Student: A loop proline, surrounded by residues from both antibody chains, marks this site on a Rap1a immunity protein domain-containing protein from Rhodomicrobium.

The target is: MSRAVRRWIAAVLAIFWLAMTGAVQADDGYTAADMLADCKPILRLAKPGSNPDELELEDTFATGNCWGAFLTVQQLLITRLETDRDPLLQVCVPEGVSLLHLIQIFDRFARLNPARQTEPFTTVAMAALRSGFPCSGK

The starting Fv, numbered sequentially along each chain, is: VH: QITLKESGPTLVKPTQTLTLTCTFSGFSLSSSILGGSWIRQPPGKALEWLALIDSNDNKYNNPSLKSRLTVTKDTSKNQVVLTMTNMDPVDTATYYCARLWFFPLIDYWGQGTLVTVSS VL: DIQMTQSPSSLSTSVGDRVTITCRASQGIAIELAWYQQKPGKAPKLLIYEADELLSGVASRFSGSGSGTDFTFTISSLQPEDVATYFCQQYYSYSATFGQGTKLEIK

This is the structural model for those sequences.
Amino acid sequence: MSRAVRRWIAAVLAIFWLAMTGAVQADDGYTAADMLADCKPILRLAKPGSNPDELELEDTFATGNCWGAFLTVQQLLITRLETDRDPLLQVCVPEGVSLLHLIQIFDRFARLNPARQTEPFTTVAMAALRSGFPCSGK
Amino acid sequence: QITLKESGPTLVKPTQTLTLTCTFSGFSLSSSILGGSWIRQPPGKALEWLALIDSNDNKYNNPSLKSRLTVTKDTSKNQVVLTMTNMDPVDTATYYCARLWFFPLIDYWGQGTLVTVSS
Amino acid sequence: DIQMTQSPSSLSTSVGDRVTITCRASQGIAIELAWYQQKPGKAPKLLIYEADELLSGVASRFSGSGSGTDFTFTISSLQPEDVATYFCQQYYSYSATFGQGTKLEIK
Repeated sequence: MSRAVRRWIAAVLAIFWLAMTGAVQADDGYTAADMLADCKPILRLAKPGSNPDELELEDTFATGNCWGAFLTVQQLLITRLETDRDPLLQVCVPEGVSLLHLIQIFDRFARLNPARQTEPFTTVAMAALRSGFPCSGK
Repeated sequence: QITLKESGPTLVKPTQTLTLTCTFSGFSLSSSILGGSWIRQPPGKALEWLALIDSNDNKYNNPSLKSRLTVTKDTSKNQVVLTMTNMDPVDTATYYCARLWFFPLIDYWGQGTLVTVSS
Repeated sequence: DIQMTQSPSSLSTSVGDRVTITCRASQGIAIELAWYQQKPGKAPKLLIYEADELLSGVASRFSGSGSGTDFTFTISSLQPEDVATYFCQQYYSYSATFGQGTKLEIK
């Protein structure tokens, strides 16, 4: 049995062990906390007392990711997959709700529920929007 | 500079209809996050919210005055308008308009206009 | 309607003193509470929103705290320019309601 084969076997086992530990430590996805961080530049500029006409957002990955995510959410809120009148996401928003409004609802909900910030972004976003725009049975 | 200015009559007779206009300056009311609200303060009494129109044109009136109030928004004129019917001397107050930020949070107020209701 | 009970109705104290004003909501309003300053003859000015968030440009001697039903507004060291009426507003519902106001004066 050559030394080269023994060293090769040891290297392969170490690579498998690192792969197994890496998989256990892998990020579980994009969280509400991750989205809060990406949206922070928008929220920092869009405070009470500001002038929306003068807001100039830097064209960054974070800003684009936040804006793009909520654009997708907005489109899903108005999407109907069936001819019955049930909303797909169980959220009843008025027509023309702004992206900034959706971002602010999410931010407020996540700040009021800090223990949920480690959950997936989409889970927390839906909870936030259902809280902000509930579908009343009445 | 962001400013709000109330305009309309300062003297109204009982049973008449009051119409007040709020003109917004320094920003566009057509922004999708901004709305308008009306608040009054009778002499020596607490502030009382009257009506609001939010960024999505949803309109809400104080339930105690609901049938007397109409609020509208004209983004082309940068204005919010309050109409209040059947005025009575108890409605004598300083009337304020206000800018709504996200939900019904007020971030700017007008200076107010005193409306006196008397014969 | 959500009733806002503010106290005291008036307060006279000295420059440099700590000032405390309270608002109590008749039901839970989370953190949806704002504080306003109205100087004589002027429009009200927003100082604090979300119970404890200072608006940009507001002096650091102003602070707010609370959640649920009980809220506090504090001036850490009263200055002569702080003579005004202060009032709270809940914006948890679209039927906004206001505290009765606190007239702050210097002895």

Tutor: All structures and effects here come from comparing computed models, not from measurement. Each candidate builds on the current lead, and its substitutions are kept only if it takes over.

Student: What is the expected effect of heavy-chain G26T+F102S+D107V?

Tutor: Expected to diminish binding greatly. Heavy-chain Phe102 lies against the target helix from His101 to Arg108, while heavy-chain Gly26 and Asp107 hydrogen-bond to target Asn51 and Gly49. Serine offers less surface and valine has no polar side chain, plausible costs, though the new pose is uncertain.

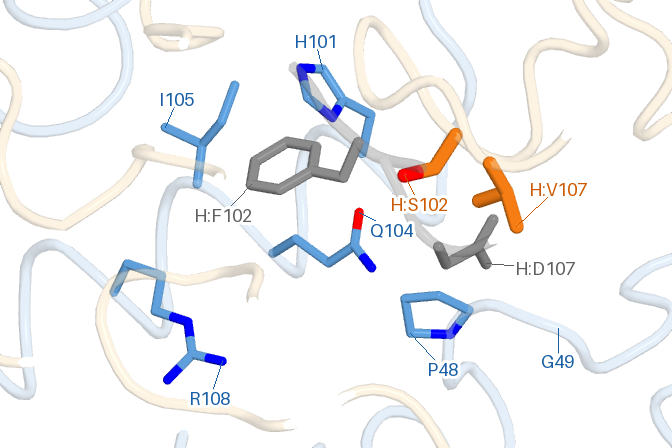
Heavy-chain F102S+D107V, old side chains gray and new orange, with target Pro48, Gly49, His101 and Arg108 in blue. These views use one predicted model apiece and draw its polar contacts as dashes; only those that persist from model to model count as bonds in the text.

Student: What happens with heavy-chain I33D+W101Y+D107G?

Tutor: Predicted binding gets much weaker, and no reliable pose emerges. Heavy-chain Ile33 touches target Pro52 and Leu100, probably poor company for a charge. Shrinking heavy-chain Trp101 and Asp107 may also loosen the hold around target Pro48.

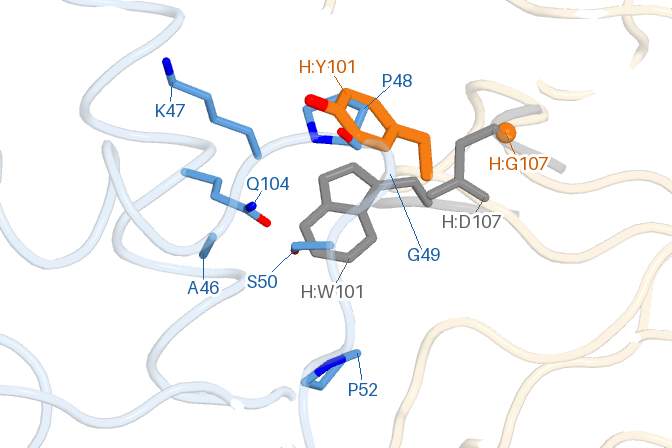
Heavy-chain W101Y+D107G overlaid on the earlier pose, with target Pro48, Gly49 and Pro52.

Student: Up, down or flat after heavy-chain F27Y+S31M+W101I and light-chain Y49Q?

Tutor: Down, in the prediction. Heavy-chain Trp101 and light-chain Tyr49 both meet target Pro48. Aromatic rings suit proline, so losing them may hurt, but the altered antibody cannot be placed with confidence.

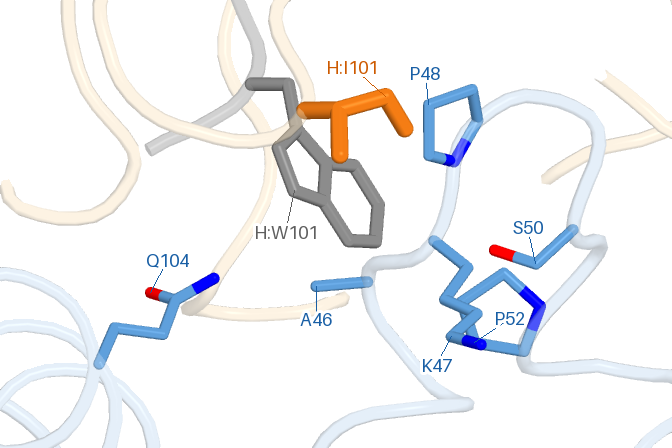
Heavy-chain W101I with target Ala46, Pro48 and Pro52.

Student: What should I expect from heavy-chain S28G+F103Y and light-chain E32H+E50R?

Tutor: Diminished binding is expected. Light-chain Glu32 and Glu50 form salt bridges with target Arg108 and Arg111. Both acids go, and the incoming arginine could be repelled, although the resulting geometry is unclear.

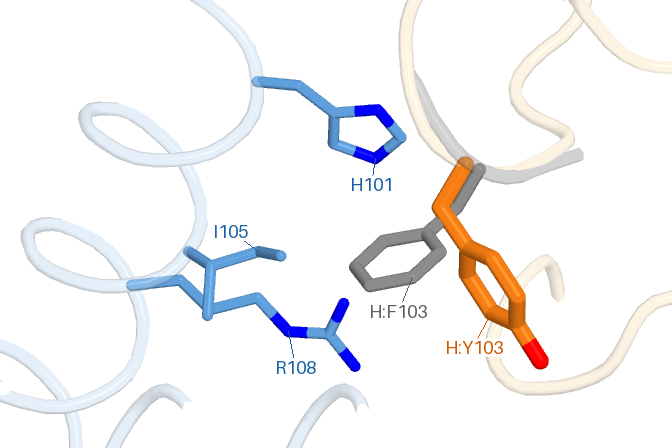
Heavy-chain F103Y overlaid on the earlier pose, with target Ile105 and Arg108.

Student: What if we go with heavy-chain F103Y and light-chain A30V+I31D?

Tutor: Predicted binding improves greatly, making this the current lead. Light-chain Asp31 forms a salt bridge with target Arg111, which isoleucine only grazed, and light-chain Glu32 now joins it. Light-chain Val30 reaches target Leu112, and heavy-chain Ser32 gains a hydrogen bond to target Ser98's backbone. Heavy-chain Tyr103 gives up phenylalanine's packing against target Ile105 and Arg108. Matching acid to base and hydrophobe to hydrophobe probably helps, but no substitution is isolated.

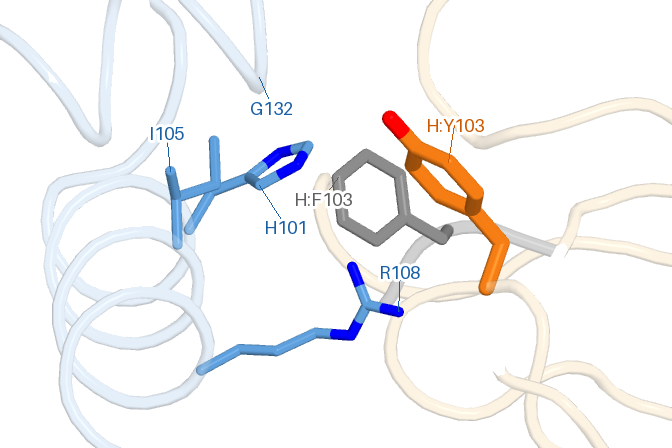
Heavy-chain F103Y with target Ile105, Arg108 and Gly132.

Student: Up, down or flat after heavy-chain W101T+F102Q and light-chain Y92Q?

Tutor: Far down, as modelled. The pose shifts: heavy-chain Gln102 leaves the helix for target Arg44, and heavy-chain Thr101 keeps target Ala46 and Pro48 but loses Lys47 and Pro52. The light-chain 92 backbone also releases target Arg108. These smaller polar residues seem poor replacements for broad rings.

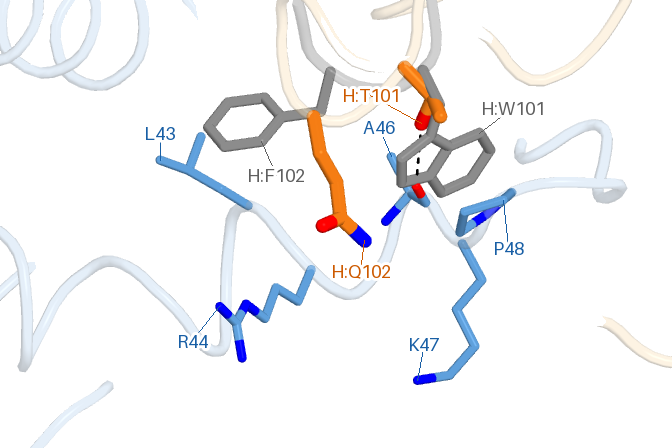
Heavy-chain W101T+F102Q with target Arg44, Ala46 and Pro48, the old binder overlaid on the new pose.

Student: What is the expected effect of heavy-chain S32P and light-chain E32P+E50L+Y92R?

Tutor: Expected to diminish binding. The replaced glutamates take their salt bridges to target Arg108 and Arg111 with them. Heavy-chain Pro32, lacking both hydroxyl and backbone NH, loses serine's hydrogen bonds to target Ser98 and His101. New packing apparently cannot compensate.

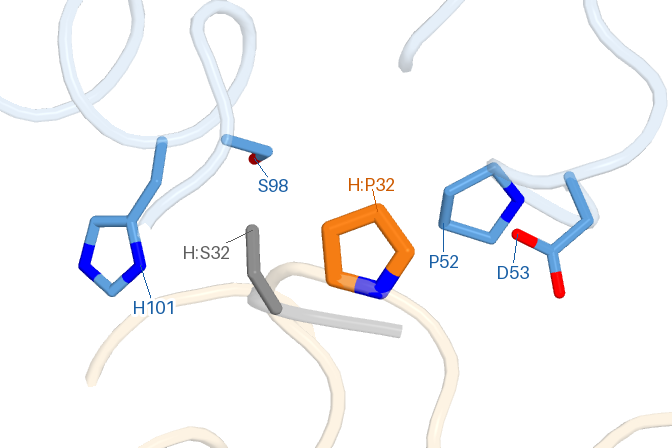
Heavy-chain S32P with target Pro52, Ser98 and His101.

Student: What happens with heavy-chain L34V+N58D+P104S?

Tutor: Nothing really; predicted binding is roughly unchanged, so the current lead stays. Valine touches target Pro52 as leucine does, and the other positions make no lasting contact. Heavy-chain Ser32 loses some hydrogen bonding without evident net cost.

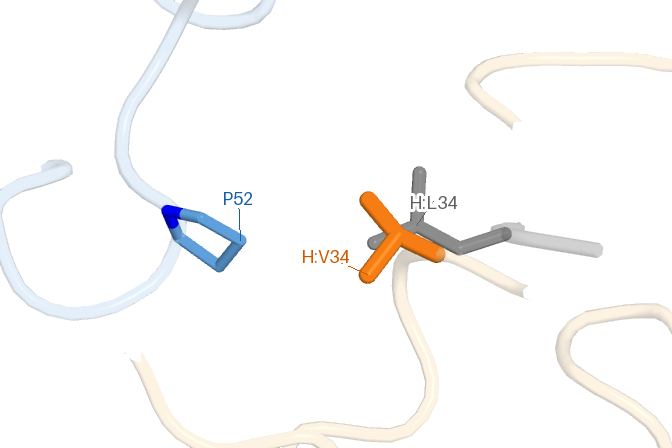
Heavy-chain L34V with target Pro52.

Student: Up, down or flat after heavy-chain F27Y+S31D+D107A?

Tutor: Sharply down, by prediction, with no dependable pose. Alanine cannot reproduce heavy-chain Asp107's hydrogen bond to target Gly49's backbone, and heavy-chain Asp31 might repel nearby target Asp53.

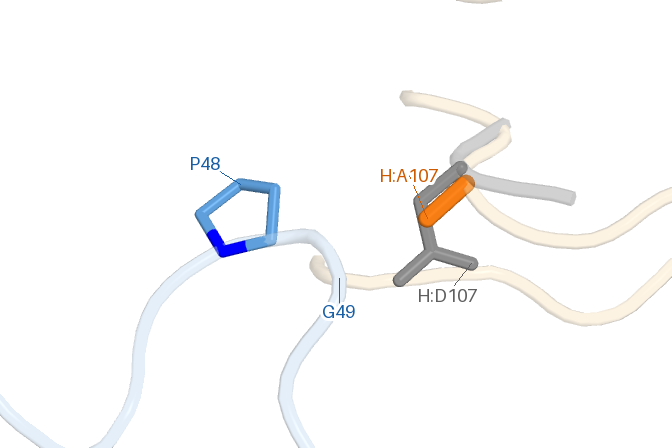
Heavy-chain D107A overlaid on the earlier pose, with target Pro48 and Gly49.

Student: What should I expect from heavy-chain S28I+R99N and light-chain D31G?

Tutor: Greatly diminished binding is expected. Glycine removes the light-chain Asp31 bridge to target Arg111, and asparagine may be too short to reach target Ser50's backbone as heavy-chain Arg99 does. That is inference, since the pose is unresolved.

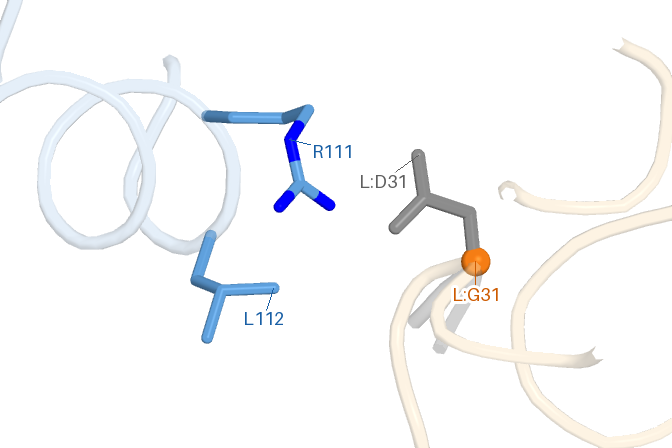
Light-chain D31G overlaid on the earlier pose, with target Arg111 and Leu112.

Student: What if we go with heavy-chain F27S and light-chain D31Q+E32W?

Tutor: Modelled binding gets much weaker. Both acids lose their salt bridges, and the antibody shifts. Light-chain Gln31 hydrogen-bonds to target Arg108 and light-chain Trp32 finds target His101, Ile105 and Phe133, but heavy-chain bonds to target Asn51 and Asp53 disappear. The charges may help align the whole interface.

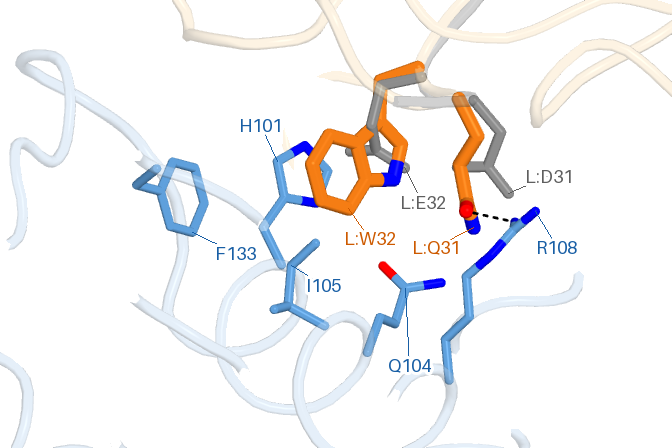
Light-chain D31Q+E32W with target Ile105, Arg108 and Phe133, the old binder overlaid on the new pose.

Student: Up, down or flat after heavy-chain S28A+L100N+P104A and light-chain Y92L?

Tutor: Up, in the prediction, and this becomes the current lead. Light-chain Leu92 keeps the backbone hydrogen bond to target Arg108 and adds hydrophobic contact with target Leu112, a plausible source of the gain. Heavy-chain Ala28 loses a backbone bond to target Asp53. Heavy-chain positions 100 and 104 stay off the target, though they could influence loop shape.

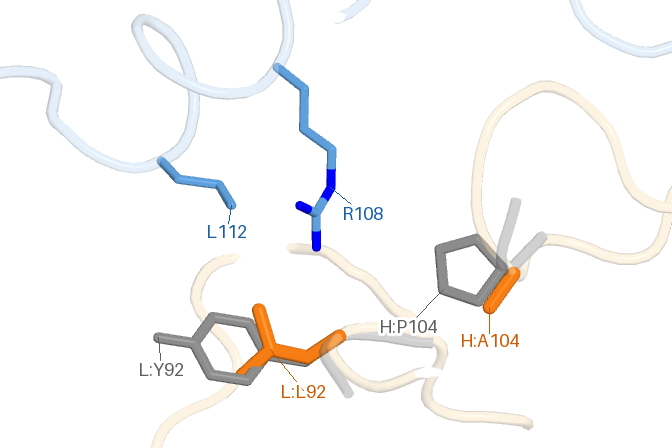
Light-chain Y92L and heavy-chain P104A with target Arg108 and Leu112.

Student: What is the expected effect of heavy-chain S32N+L34T+R99M and light-chain Y49L?

Tutor: Expected to diminish binding greatly. The antibody sits differently, without the hydrogen bonds from heavy-chain Ser32 to target Ser98 and His101, or from heavy-chain Arg99 to target Ser50. Light-chain position 49 moves from target Pro48 to Arg44. The original contacts probably help set the orientation.

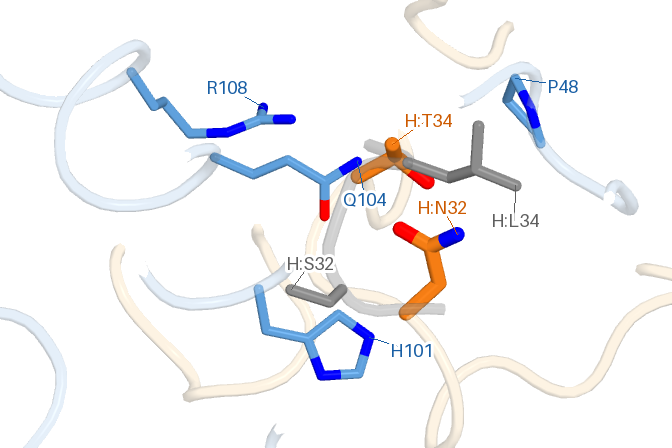
Heavy-chain S32N+L34T with target Pro48 and Arg108, the old binder overlaid on the new pose.

Student: What happens with heavy-chain Y108D and light-chain Y49S+Y91F?

Tutor: Predicted binding gets weaker. Heavy-chain position 108 loses its packing and hydrogen bond with target Gly49, and light-chain Ser49 only brushes target Pro48. Light-chain Leu55 and Ser56 also let go of that loop, so uncovering it is the likely cost. Light-chain position 91 remains marginal.

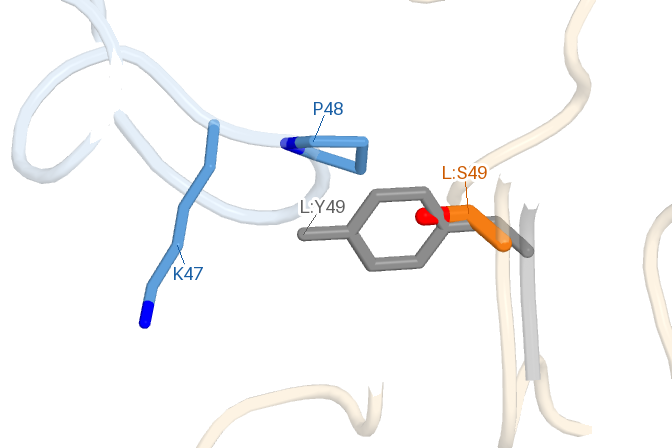
Light-chain Y49S with target Lys47 and Pro48.

Student: Up, down or flat after heavy-chain G26V+F102L and light-chain S56G?

Tutor: Flat, as computed, so the current lead stays. Heavy-chain Leu102 retains target Gln104 and Arg108 while losing His101 and Ile105, and heavy-chain Trp101 picks up target Gln104. A smaller hydrophobe appears adequate here. Hydrogen bonds to target Asn51 and Lys47 vanish with little net effect.

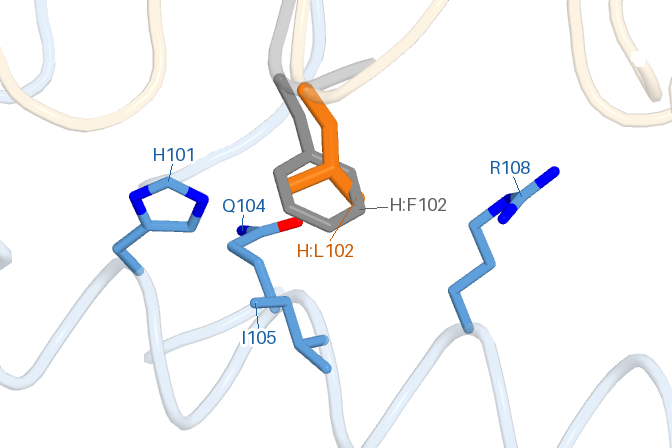
Heavy-chain F102L with target His101, Gln104, Ile105 and Arg108.

Student: What should I expect from heavy-chain I33V+F102D+L105T and light-chain D31I?

Tutor: Much weaker binding is expected, and the pose is unreliable. Aspartate replaces the ring against the target helix, valine and threonine probably cover target Pro52 and Pro48 less well, and isoleucine cannot form a salt bridge with target Arg111.

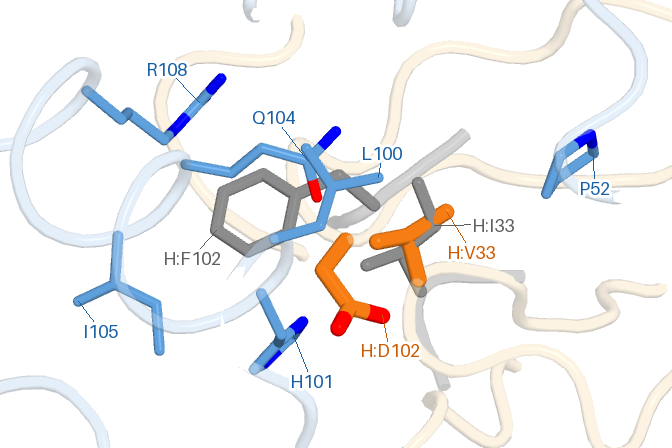
Heavy-chain I33V+F102D with target Pro52, Leu100, Ile105 and Arg108.

Student: What happens with heavy-chain N56D+F102D+Y103F and light-chain V30G?

Tutor: Predicted binding falls steeply, with no trustworthy placement. Despite nearby target Arg108, an acid at heavy-chain 102 probably cannot replace hydrophobic packing. Glycine also removes the side chain touching target Leu112, and the other substitutions alter residues meeting target Pro94 and Arg108, so the blame cannot be assigned.

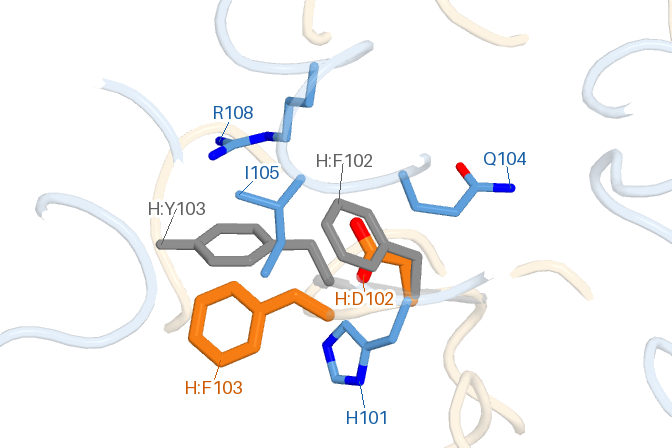
Heavy-chain F102D+Y103F overlaid on the earlier pose, with target Ile105 and Arg108.

Student: Which design comes out best overall?

Tutor: The one carrying heavy-chain S28A+L100N+F103Y+P104A and light-chain A30V+I31D+Y92L. It is predicted to bind far better than the start, with a confidently modelled interface.

Its sequence is: VH: QITLKESGPTLVKPTQTLTLTCTFSGFALSSSILGGSWIRQPPGKALEWLALIDSNDNKYNNPSLKSRLTVTKDTSKNQVVLTMTNMDPVDTATYYCARNWFYALIDYWGQGTLVTVSS VL: DIQMTQSPSSLSTSVGDRVTITCRASQGIVDELAWYQQKPGKAPKLLIYEADELLSGVASRFSGSGSGTDFTFTISSLQPEDVATYFCQQYLSYSATFGQGTKLEIK

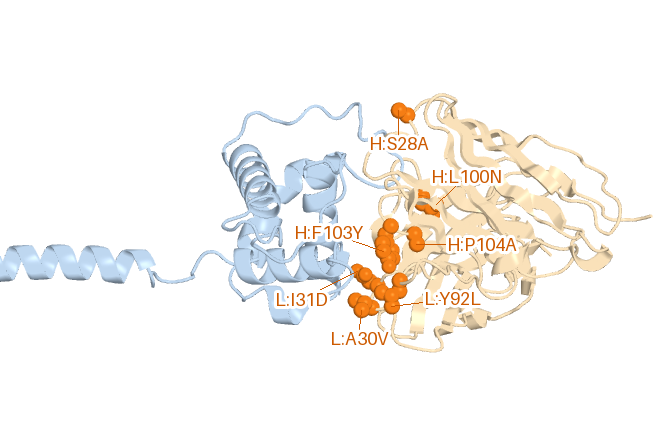
The final complex, target pale blue and binder pale orange, with side chains that differ from the start as orange spheres.

Student: What does this target want from a binder?

Tutor: Along the target helix, the predictions favor acids at light-chain 31, 32 and 50 facing target Arg108 and Arg111, and aliphatic residues at light-chain 30 and 92 against target Leu112. Heavy-chain 102 suits a hydrophobe, phenylalanine or apparently leucine.

Around target Pro48 and Pro52, they favor rings at heavy-chain 101 and light-chain 49, supported by hydrophobes at heavy-chain 33, 34 and 105. Heavy-chain Arg99, Asp107 and Tyr108 hydrogen-bond to that loop's backbone, while heavy-chain Ser32 engages target Ser98.

Because the substitutions come in groups, each preference is an inference. Still, the predictions argue against removing the light-chain acids, putting polar residues at heavy-chain 102, or stripping away the rings and side-chain hydrogen bonds that hold target Pro48 through Ser50.